Tuning a minibinder against a pyridoxamine 5'-phosphate oxidase family protein

The target was a pyridoxamine 5'-phosphate oxidase family protein from an Actinomycetes bacterium.

Target sequence: MTDEPPNGHNFVELGVDECIALLASTDVGRLCVIDHGHPVAYPVNYRVVPDGRGNVALVLRTRADSMLDQPDTPAGFEIDSVDSLTETGWSVVLRGTLLRADGPTVPFWVRAWDPRPRLAGRDTWLYFVSTAISGRRLMDGVPEWAFSVHGYI

Starting binder: RRSKALASYLDSDDDDDDDDEDAFAKNFVNFFDGLSAYAILALVLKMTPEEVKIIKNFYKKNGKDFIEEILKKAESDKGFSPEEQKELVRKLQ

The predicted pose of the binder on its target:
């Protein structure tokens, strides 16, 4: 079986530190929830917040009030960037739990970490606590070496 | 007065719930202690002076100086450049 990378491109798995740096680098992501039995993705303004319990956590601002019917909602979160000209990019995916930011188990300082959305009407504050984080980077062109020496994706 | 209440709460002599505050400050510090210097820089570049003050106060409650602790990480991080160190110090002061 050939392990040659795709013509001109390679994927690299990202460490947690780089995932956090990428989360810090942008301000809109896709909140993924089950809505009436179906997965739905909502773009939301967000910010990484230190939650004091060692987890990667996000504060979110959005328009959608009815997204949460339960106190603890299983959820996903995703960010990415793609440069079509260079065919490079990266993605970060989190799994976790979504709560209202004014919920009884959410630390009171979370609202001090305002995502500062640019669009009006983003008055619903949500808190996302991750349990898993992963990321990938798509590299431009055939790197001189890192890939054919070790053959990975 | 709510944003003032947050800052005052963290820096207050009024210890209504002292054990919870101490445990929380320790966990706050542990979050940052688990990150590389470059991840901390990425987070700090997006912070306001008020948010940086909150972090500094949590470190102070644990008997530590946030700037000193982060510079120790930066010195041990082989990929953290002198220019990145300057930017980190600039933002934290």
């Amino acid at each position: 079986m050939t392990d040659e990378p795709p013509n001109g491109h390679n994927f690299v798995e990202l460490g947690v530190d780089e995932c956090i740096a990428l989360l810090a680098s942008t301000d809109v992501g896709r909140l993924c929830v089950i809505d009436h039995g179906h997965p739905v993705a909502y773009p939301v303004n967000y910010r990484v917040v230190p939650d004091g319990r060692g987890n990667v956590a996000l504060v979110l601002r959005t328009r959608a009030d009815s997204m949460l019917d339960q106190p603890d909602t299983p959820a996903g979160f995703e960010i990415d960037s793609v440069d079509s000209l260079t065919e490079t990019g990266w993605s970060v995916v989190l799994r976790g739990t979504l709560l209202r930011a004014d919920g009884p188990t959410v630390p009171f300082w979370v609202r001090a970490w305002d995502p500062r959305p640019r669009l009006a009407g983003r008055d619903t504050w949500l808190y996302f606590v991750s349990t898993a984080i992963s990321g990938r980077r798509l590299m431009d062109g055939v790197p001189e070496w890192a890939f054919s020496v070790h053959g990975y994706i | 007065r709510r944003s003032k209440a947050l800052a005052s709460y963290l820096d207050s002599d009024d210890d209504d719930d002292d054990d919870d505050e101490d445990a929380f400050a320790k966990n706050f510090v542990n979050f940052f202690d688990g990150l590389s210097a470059y991840a901390i820089l990425a987070l700090v570049l997006k912070m306001t002076p008020e948010e940086v003050k909150i972090i500094k106060n949590f470190y102070k409650k644990n008997g530590k100086d946030f700037i000193e602790e982060i510079l120790k990480k930066a010195e041990s991080d082989k990929g953290f450049s002198p220019e990145e160190q300057k930017e980190l110090v600039r933002k934290l002061q």

All structures here were predicted, and every verdict on binding was computed from those models rather than measured.

Step 1. With L6->V/F24->Y/L43->M applied, binding was presumably maintained. In the binder's first helix, V6 met target A112 instead of F108, while Y24 kept target W109 and added a hydrogen bond to W113. In the second helix, M43 held target A24 and V48 but lost I20. Gains and losses may have cancelled as the binder repositioned, and the starting design was kept.

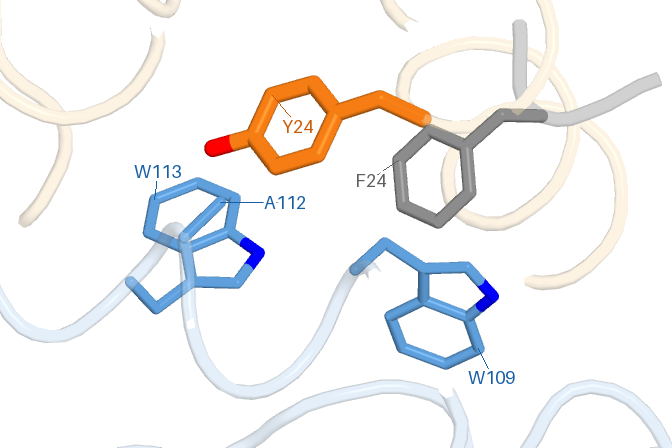
F24->Y near target W109, A112 and W113, with the old binder overlaid on the new pose; close-ups show old side chains in gray, new ones in orange and target residues in blue. Throughout, dashed lines are the polar contacts of just the one model drawn; some don't hold up in repeat predictions, and the text doesn't count them.

Step 2. With A7->R/F28->W, the binder likely ranked above the starting design. Both positions lay in the first helix, and position 7 had no lasting contact before or after. F28 had rested against target P50, whereas the larger tryptophan also covered V49. Burying more of this nonpolar strand was a plausible source of the gain, though the swaps were not tested separately. Both were carried forward in the best design so far.

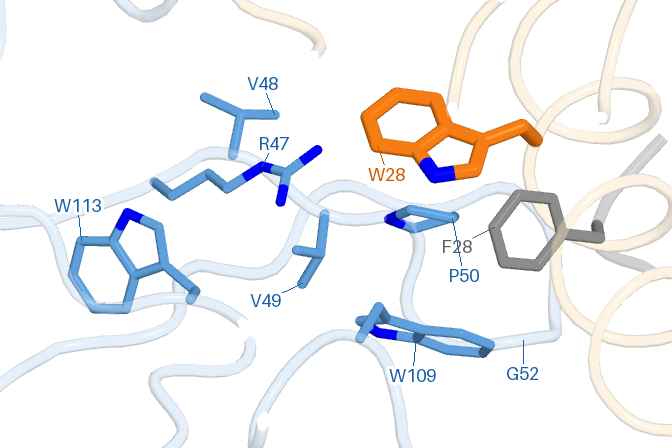
F28->W beside target V49, P50 and their neighbors.

Step 3. The D20->Q/L43->E change was predicted to hurt binding severely, and no reliable complex emerged. Binder D20, in the first helix, had touched target F108, and L43 had nestled among target I20, A24 and V48. Burying a carboxylate among nonpolar side chains is costly, which made E43 the likelier cause. The swaps were dropped.

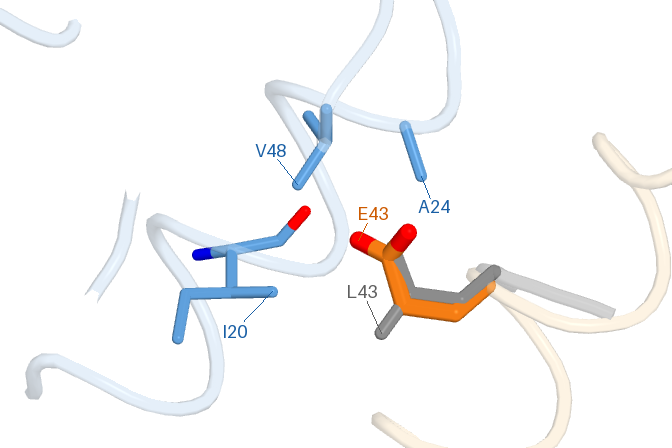
L43->E overlaid on the earlier pose, with target I20, A24 and V48.

Step 4. With Y38->V/L43->M/E51->N applied, binding was presumably reduced. Y38, in the second helix, had lacked a stable contact, and valine only grazed target A21. M43 again lost target I20. In the third helix, neutral N51 gave up the salt bridge from E51 to target R47, and binder S36 lost its backbone hydrogen bond to target D17 as the complex rearranged. Since M43 had been tolerated in step 1, the lost polar links seemed the better explanation. None of the swaps was kept.

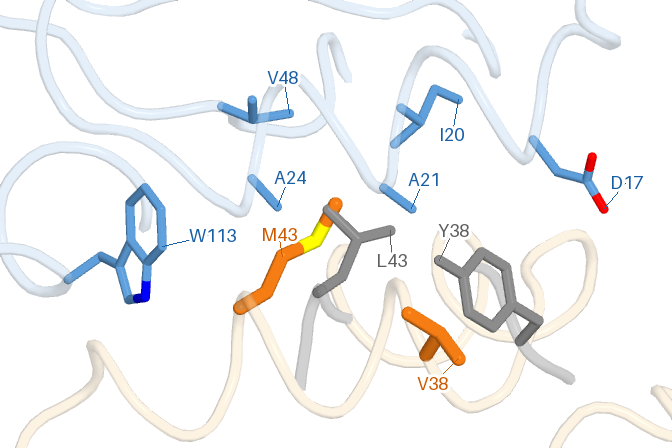
L43->M and Y38->V near target D17, I20, A21, A24, V48 and W113.

Step 5. With F31->L/I67->K, the binder likely ranked alongside the best design so far, which stayed in place. F31, in the first helix, had spread across target I20, V48, P50, G54, N55 and V56. Leucine retained P50, N55 and V56, suggesting that a smaller hydrophobic group could serve here. Position 67, in the fourth helix, stayed off the interface.

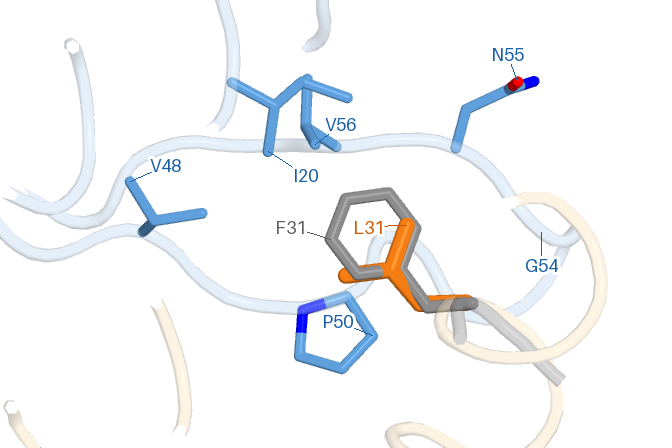
F31->L among target I20, V48, P50, G54, N55 and V56.

Step 6. The D20->G/N27->I change was computed to be neutral for binding and was not adopted. Glycine left only a faint contact with target F108. Nearby in the first helix, N27 had touched target W109, and isoleucine added P50 and G52. The extra nonpolar contact may have been offset by glycine, which covers little surface and tends to destabilize helices.

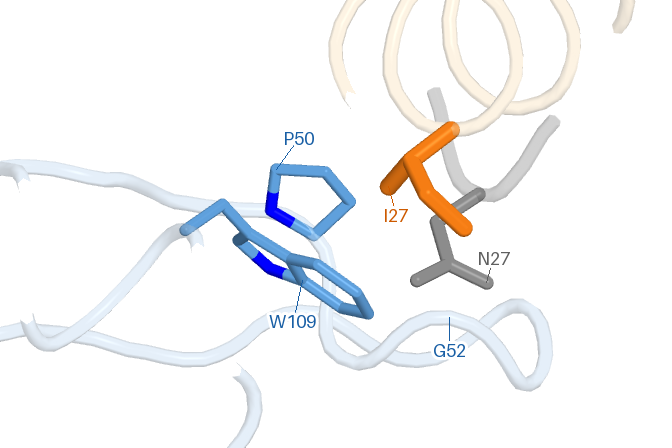
N27->I beside target P50, G52 and W109.

Step 7. With Y9->K/K46->R applied, binding was presumably maintained. Position 9, in the first helix, had no persistent contact in either form. K46, in the second helix, had lain against target A24 and S25 and formed a salt bridge with D27. Arginine instead hydrogen-bonded to the backbone of A24 and S25 and touched T26. One polar arrangement apparently substituted for another, and the best design so far was unchanged.

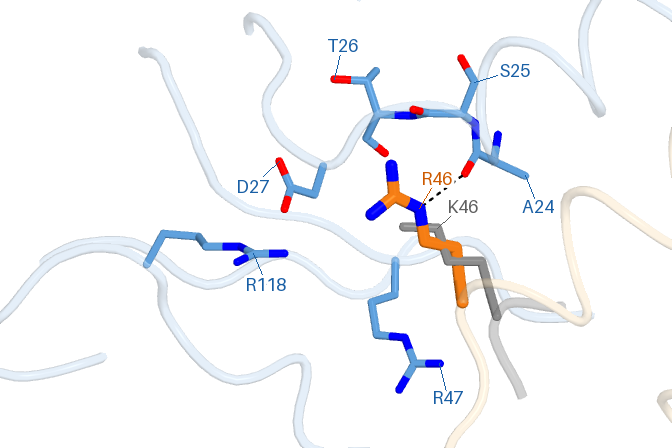
K46->R near target A24, S25, T26, D27, R47 and R118.

Step 8. With N27->F/K46->F, the binder likely ranked far below the best design so far. F27 kept target W109 and reached G52 and P107. F46 lay against target A24, T26 and D27, but could offer neither lysine's salt bridge nor arginine's hydrogen bonds. The binder moved, and either ring might have been responsible, so added contact was no guarantee of a better fit. Both swaps were discarded.

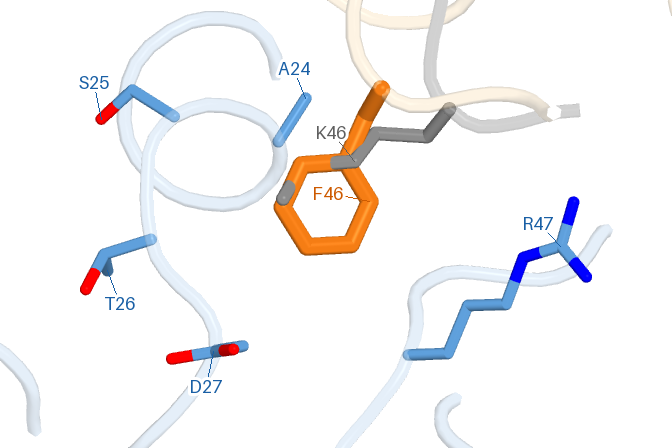
K46->F near target A24, S25, T26, D27 and R47.

Step 9. The Y9->S/S36->N/A39->R change was predicted to hurt binding greatly, leaving no dependable placement, and was rejected. Y9 had been off the interface. S36, in the loop before the second helix, had hydrogen-bonded to target D17 through backbone and side chain, while A39, in that helix, had brushed target D17 and A21. Arginine might seem a natural partner for aspartate, but this corner may have had no room for larger residues.

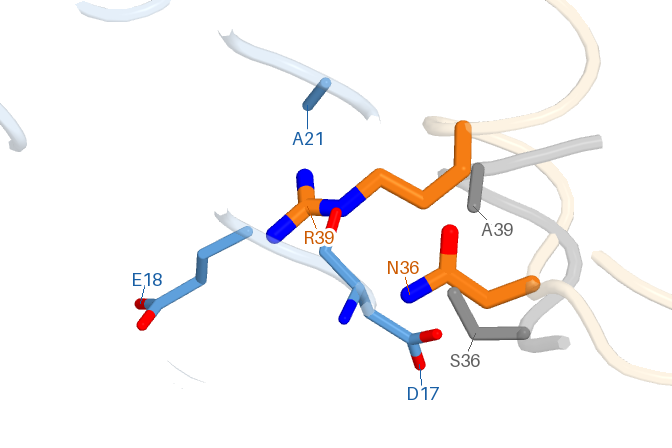
A39->R and S36->N, with target D17, E18 and A21.

Step 10. With F31->N/S36->I applied, binding was presumably much reduced, and the model could not settle on a complex. Asparagine put a polar amide where F31 had covered the largely nonpolar patch around target P50 and V56. Isoleucine put a branched group where S36 had bonded to target D17. Either could have accounted for the loss, and neither was kept.

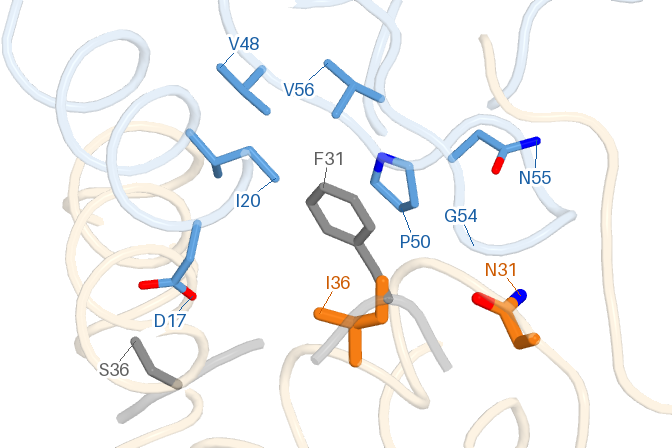
F31->N and S36->I overlaid on the earlier pose, with target D17, I20, V48, P50, G54, N55 and V56.

Step 11. With D20->Y/A42->N/E51->G, the binder likely ranked below the best design so far. Y20 still touched target F108. In the second helix, A42 had sat against target A21, whereas the larger asparagine met A24 in a shifted complex. Glycine removed the salt bridge to target R47, and binder K46 came close to that same arginine. The resulting repulsion may have contributed, and the swaps were set aside.

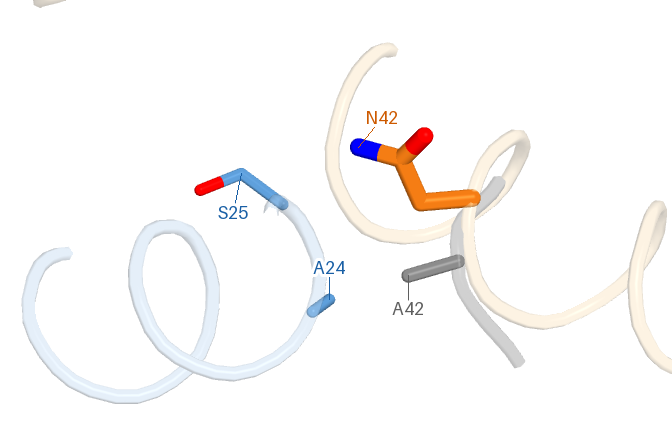
A42->N near target A24 and S25, with the old binder overlaid on the new pose.

Step 12. The W28->F/Y38->R/I67->S change was predicted to hurt binding and was not retained. Positions 38 and 67 had no consistent contacts before or after. Phenylalanine at 28 kept target P50 and touched W113 but lost V49, and the displaced first helix also lost its contact from D20 to target F108. Together with step 2, this supported a preference for tryptophan, although other swaps accompanied it both times.

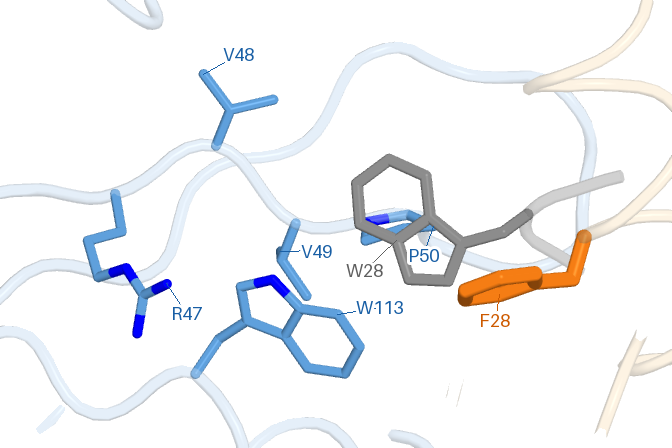
W28->F near target R47, V48, V49, P50 and W113.

Step 13. With Y9->R/N27->R/L35->F applied, binding was presumably reduced. R9 stayed clear of the target, and R27 touched target W109 as asparagine had. Loop residue L35 had rested on target I20; phenylalanine reached D17 as well, while binder F31 lost I20 as the binder moved. The new ring may have crowded its neighbor, but the contacts did not settle the cause. The swaps were dropped.

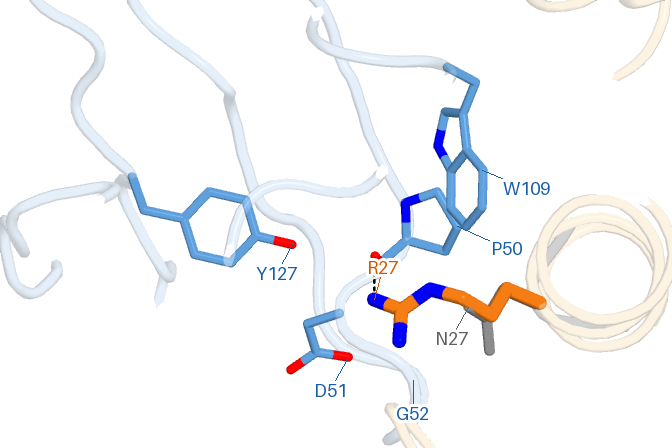
N27->R near target P50, D51, G52, W109 and Y127.

Step 14. With E21->D/F31->D, the binder likely ranked far below the best design so far, and no credible binding mode was found. Binder E21, in the first helix, had not engaged the target. Suspicion therefore fell on D31, which replaced a broad hydrophobic contact with a charge, echoing the polar swap of step 10. Neither swap went forward.

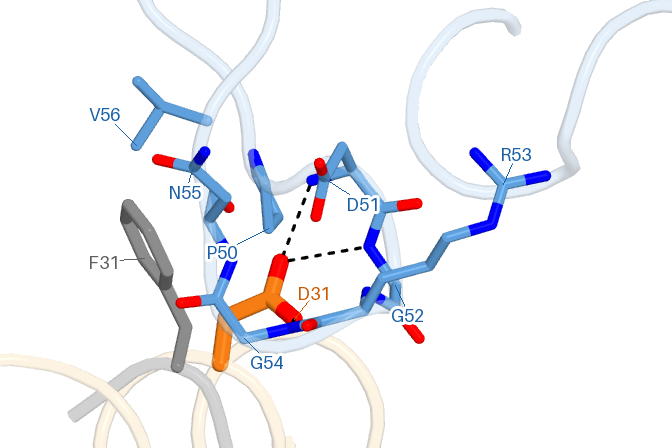
F31->D, with the target stretch from P50 to V56.

Step 15. The D20->E/F24->M change was computed to be neutral for binding and was not adopted. E20 preserved the contact with target F108. Binder F24 had touched target F108 and W109, whereas methionine touched W109 and W113 after some repositioning. This aromatic patch seemed to accept a flexible nonpolar chain about as well as a ring.

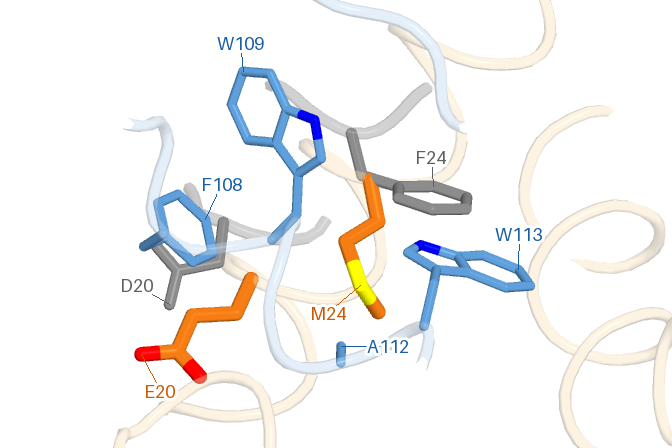
F24->M and D20->E near target F108, W109, A112 and W113.

Step 16. With N27->Y/A39->H/E51->D applied, binding was presumably much reduced, with no trustworthy complex to inspect. The swaps put a ring where N27 had met target W109, added bulk where A39 had approached target D17 and A21, and shortened the partner of target R47. Each position had featured in an earlier setback, so none could be singled out. All were discarded.

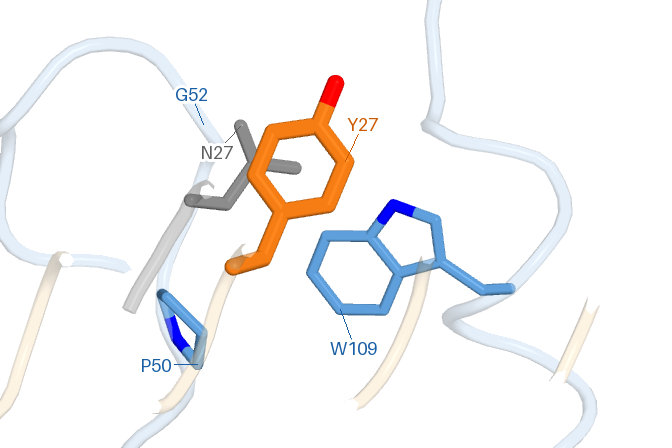
N27->Y, with target P50, G52 and W109.

Step 17. With E21->K/A23->E/S36->A, the binder likely ranked above the best design so far. K21 remained off the interface. In the first helix, A23 had only skimmed target W109, while the longer glutamate lay against both F108 and W109. A36 lost serine's side-chain hydrogen bond but kept the backbone one and sat snugly against target D17. Binder Y38 now touched target D17 and E18 and hydrogen-bonded to the E18 backbone. Closer contact at both sites may have helped, and all three swaps were carried forward.

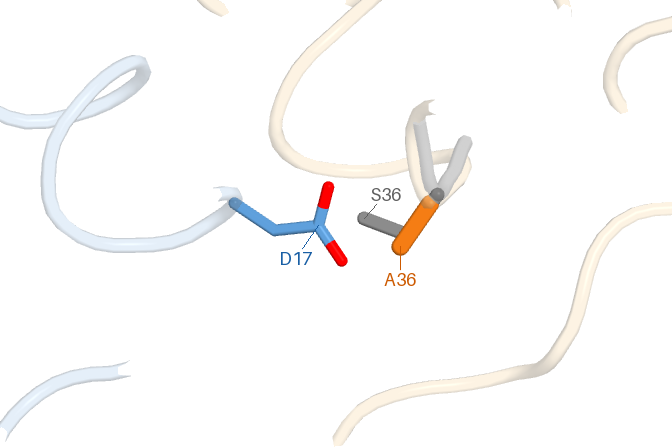
S36->A beside target D17.

Step 18. The A36->R/E51->D change was predicted to hurt binding severely and was rejected. R36 lost hold of target D17, including the backbone hydrogen bond, and binder Y38 lost D17 and E18 as the binder shifted. D51 kept its negative charge but no longer reached target R47 or W113. Size appeared to matter more than charge alone, with arginine perhaps too large and aspartate too short.

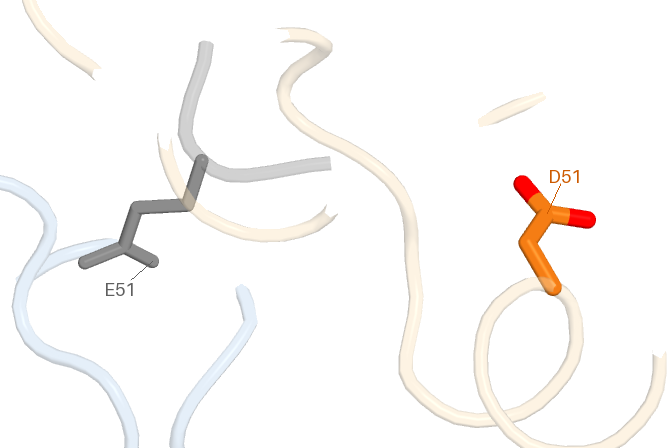
E51->D with the old binder overlaid on the new pose, where no target residue was close enough to draw.

The best design overall came from step 17 and carried A7->R/E21->K/A23->E/F28->W/S36->A. It was predicted to bind far better than the starting design, with a confidently modelled interface.

Final binder: RRSKALRSYLDSDDDDDDDDKDEFAKNWVNFFDGLAAYAILALVLKMTPEEVKIIKNFYKKNGKDFIEEILKKAESDKGFSPEEQKELVRKLQ

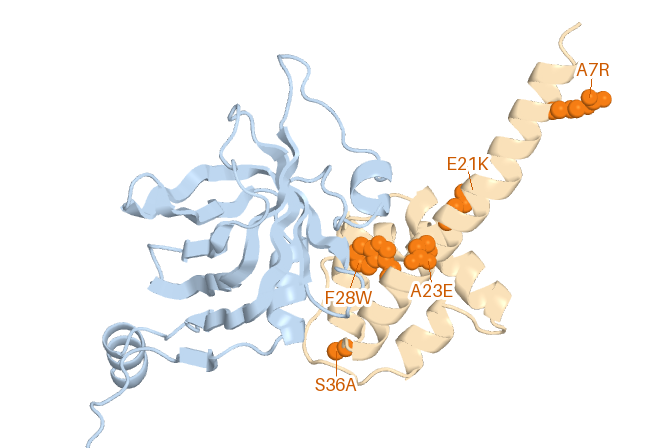
The final complex, with the target in pale blue, the binder in pale orange and side chains that differ from the start as orange spheres.

The predictions favored a hydrophobic center: binder W28 over target V49 and P50, phenylalanine or leucine at 31 near target P50 and V56, and L43 among target I20, A24 and V48. Against target F108, W109 and W113, they favored E23 and allowed phenylalanine, tyrosine or methionine at 24. Near target D17 and A21, they favored small residues at 36, 39 and 42, with the backbone of 36 bonding to D17 and Y38 lying alongside. At the polar edge, they favored lysine or arginine at 46 and a full-length glutamate at 51 to reach target R47.

The predictions argued against polar or charged groups at binder 31, a charge at 43, bulk at 36 or 39, rings at 27 or 46, and shortening E51. Because every swap came with others, these preferences were inferred from patterns rather than isolated effects.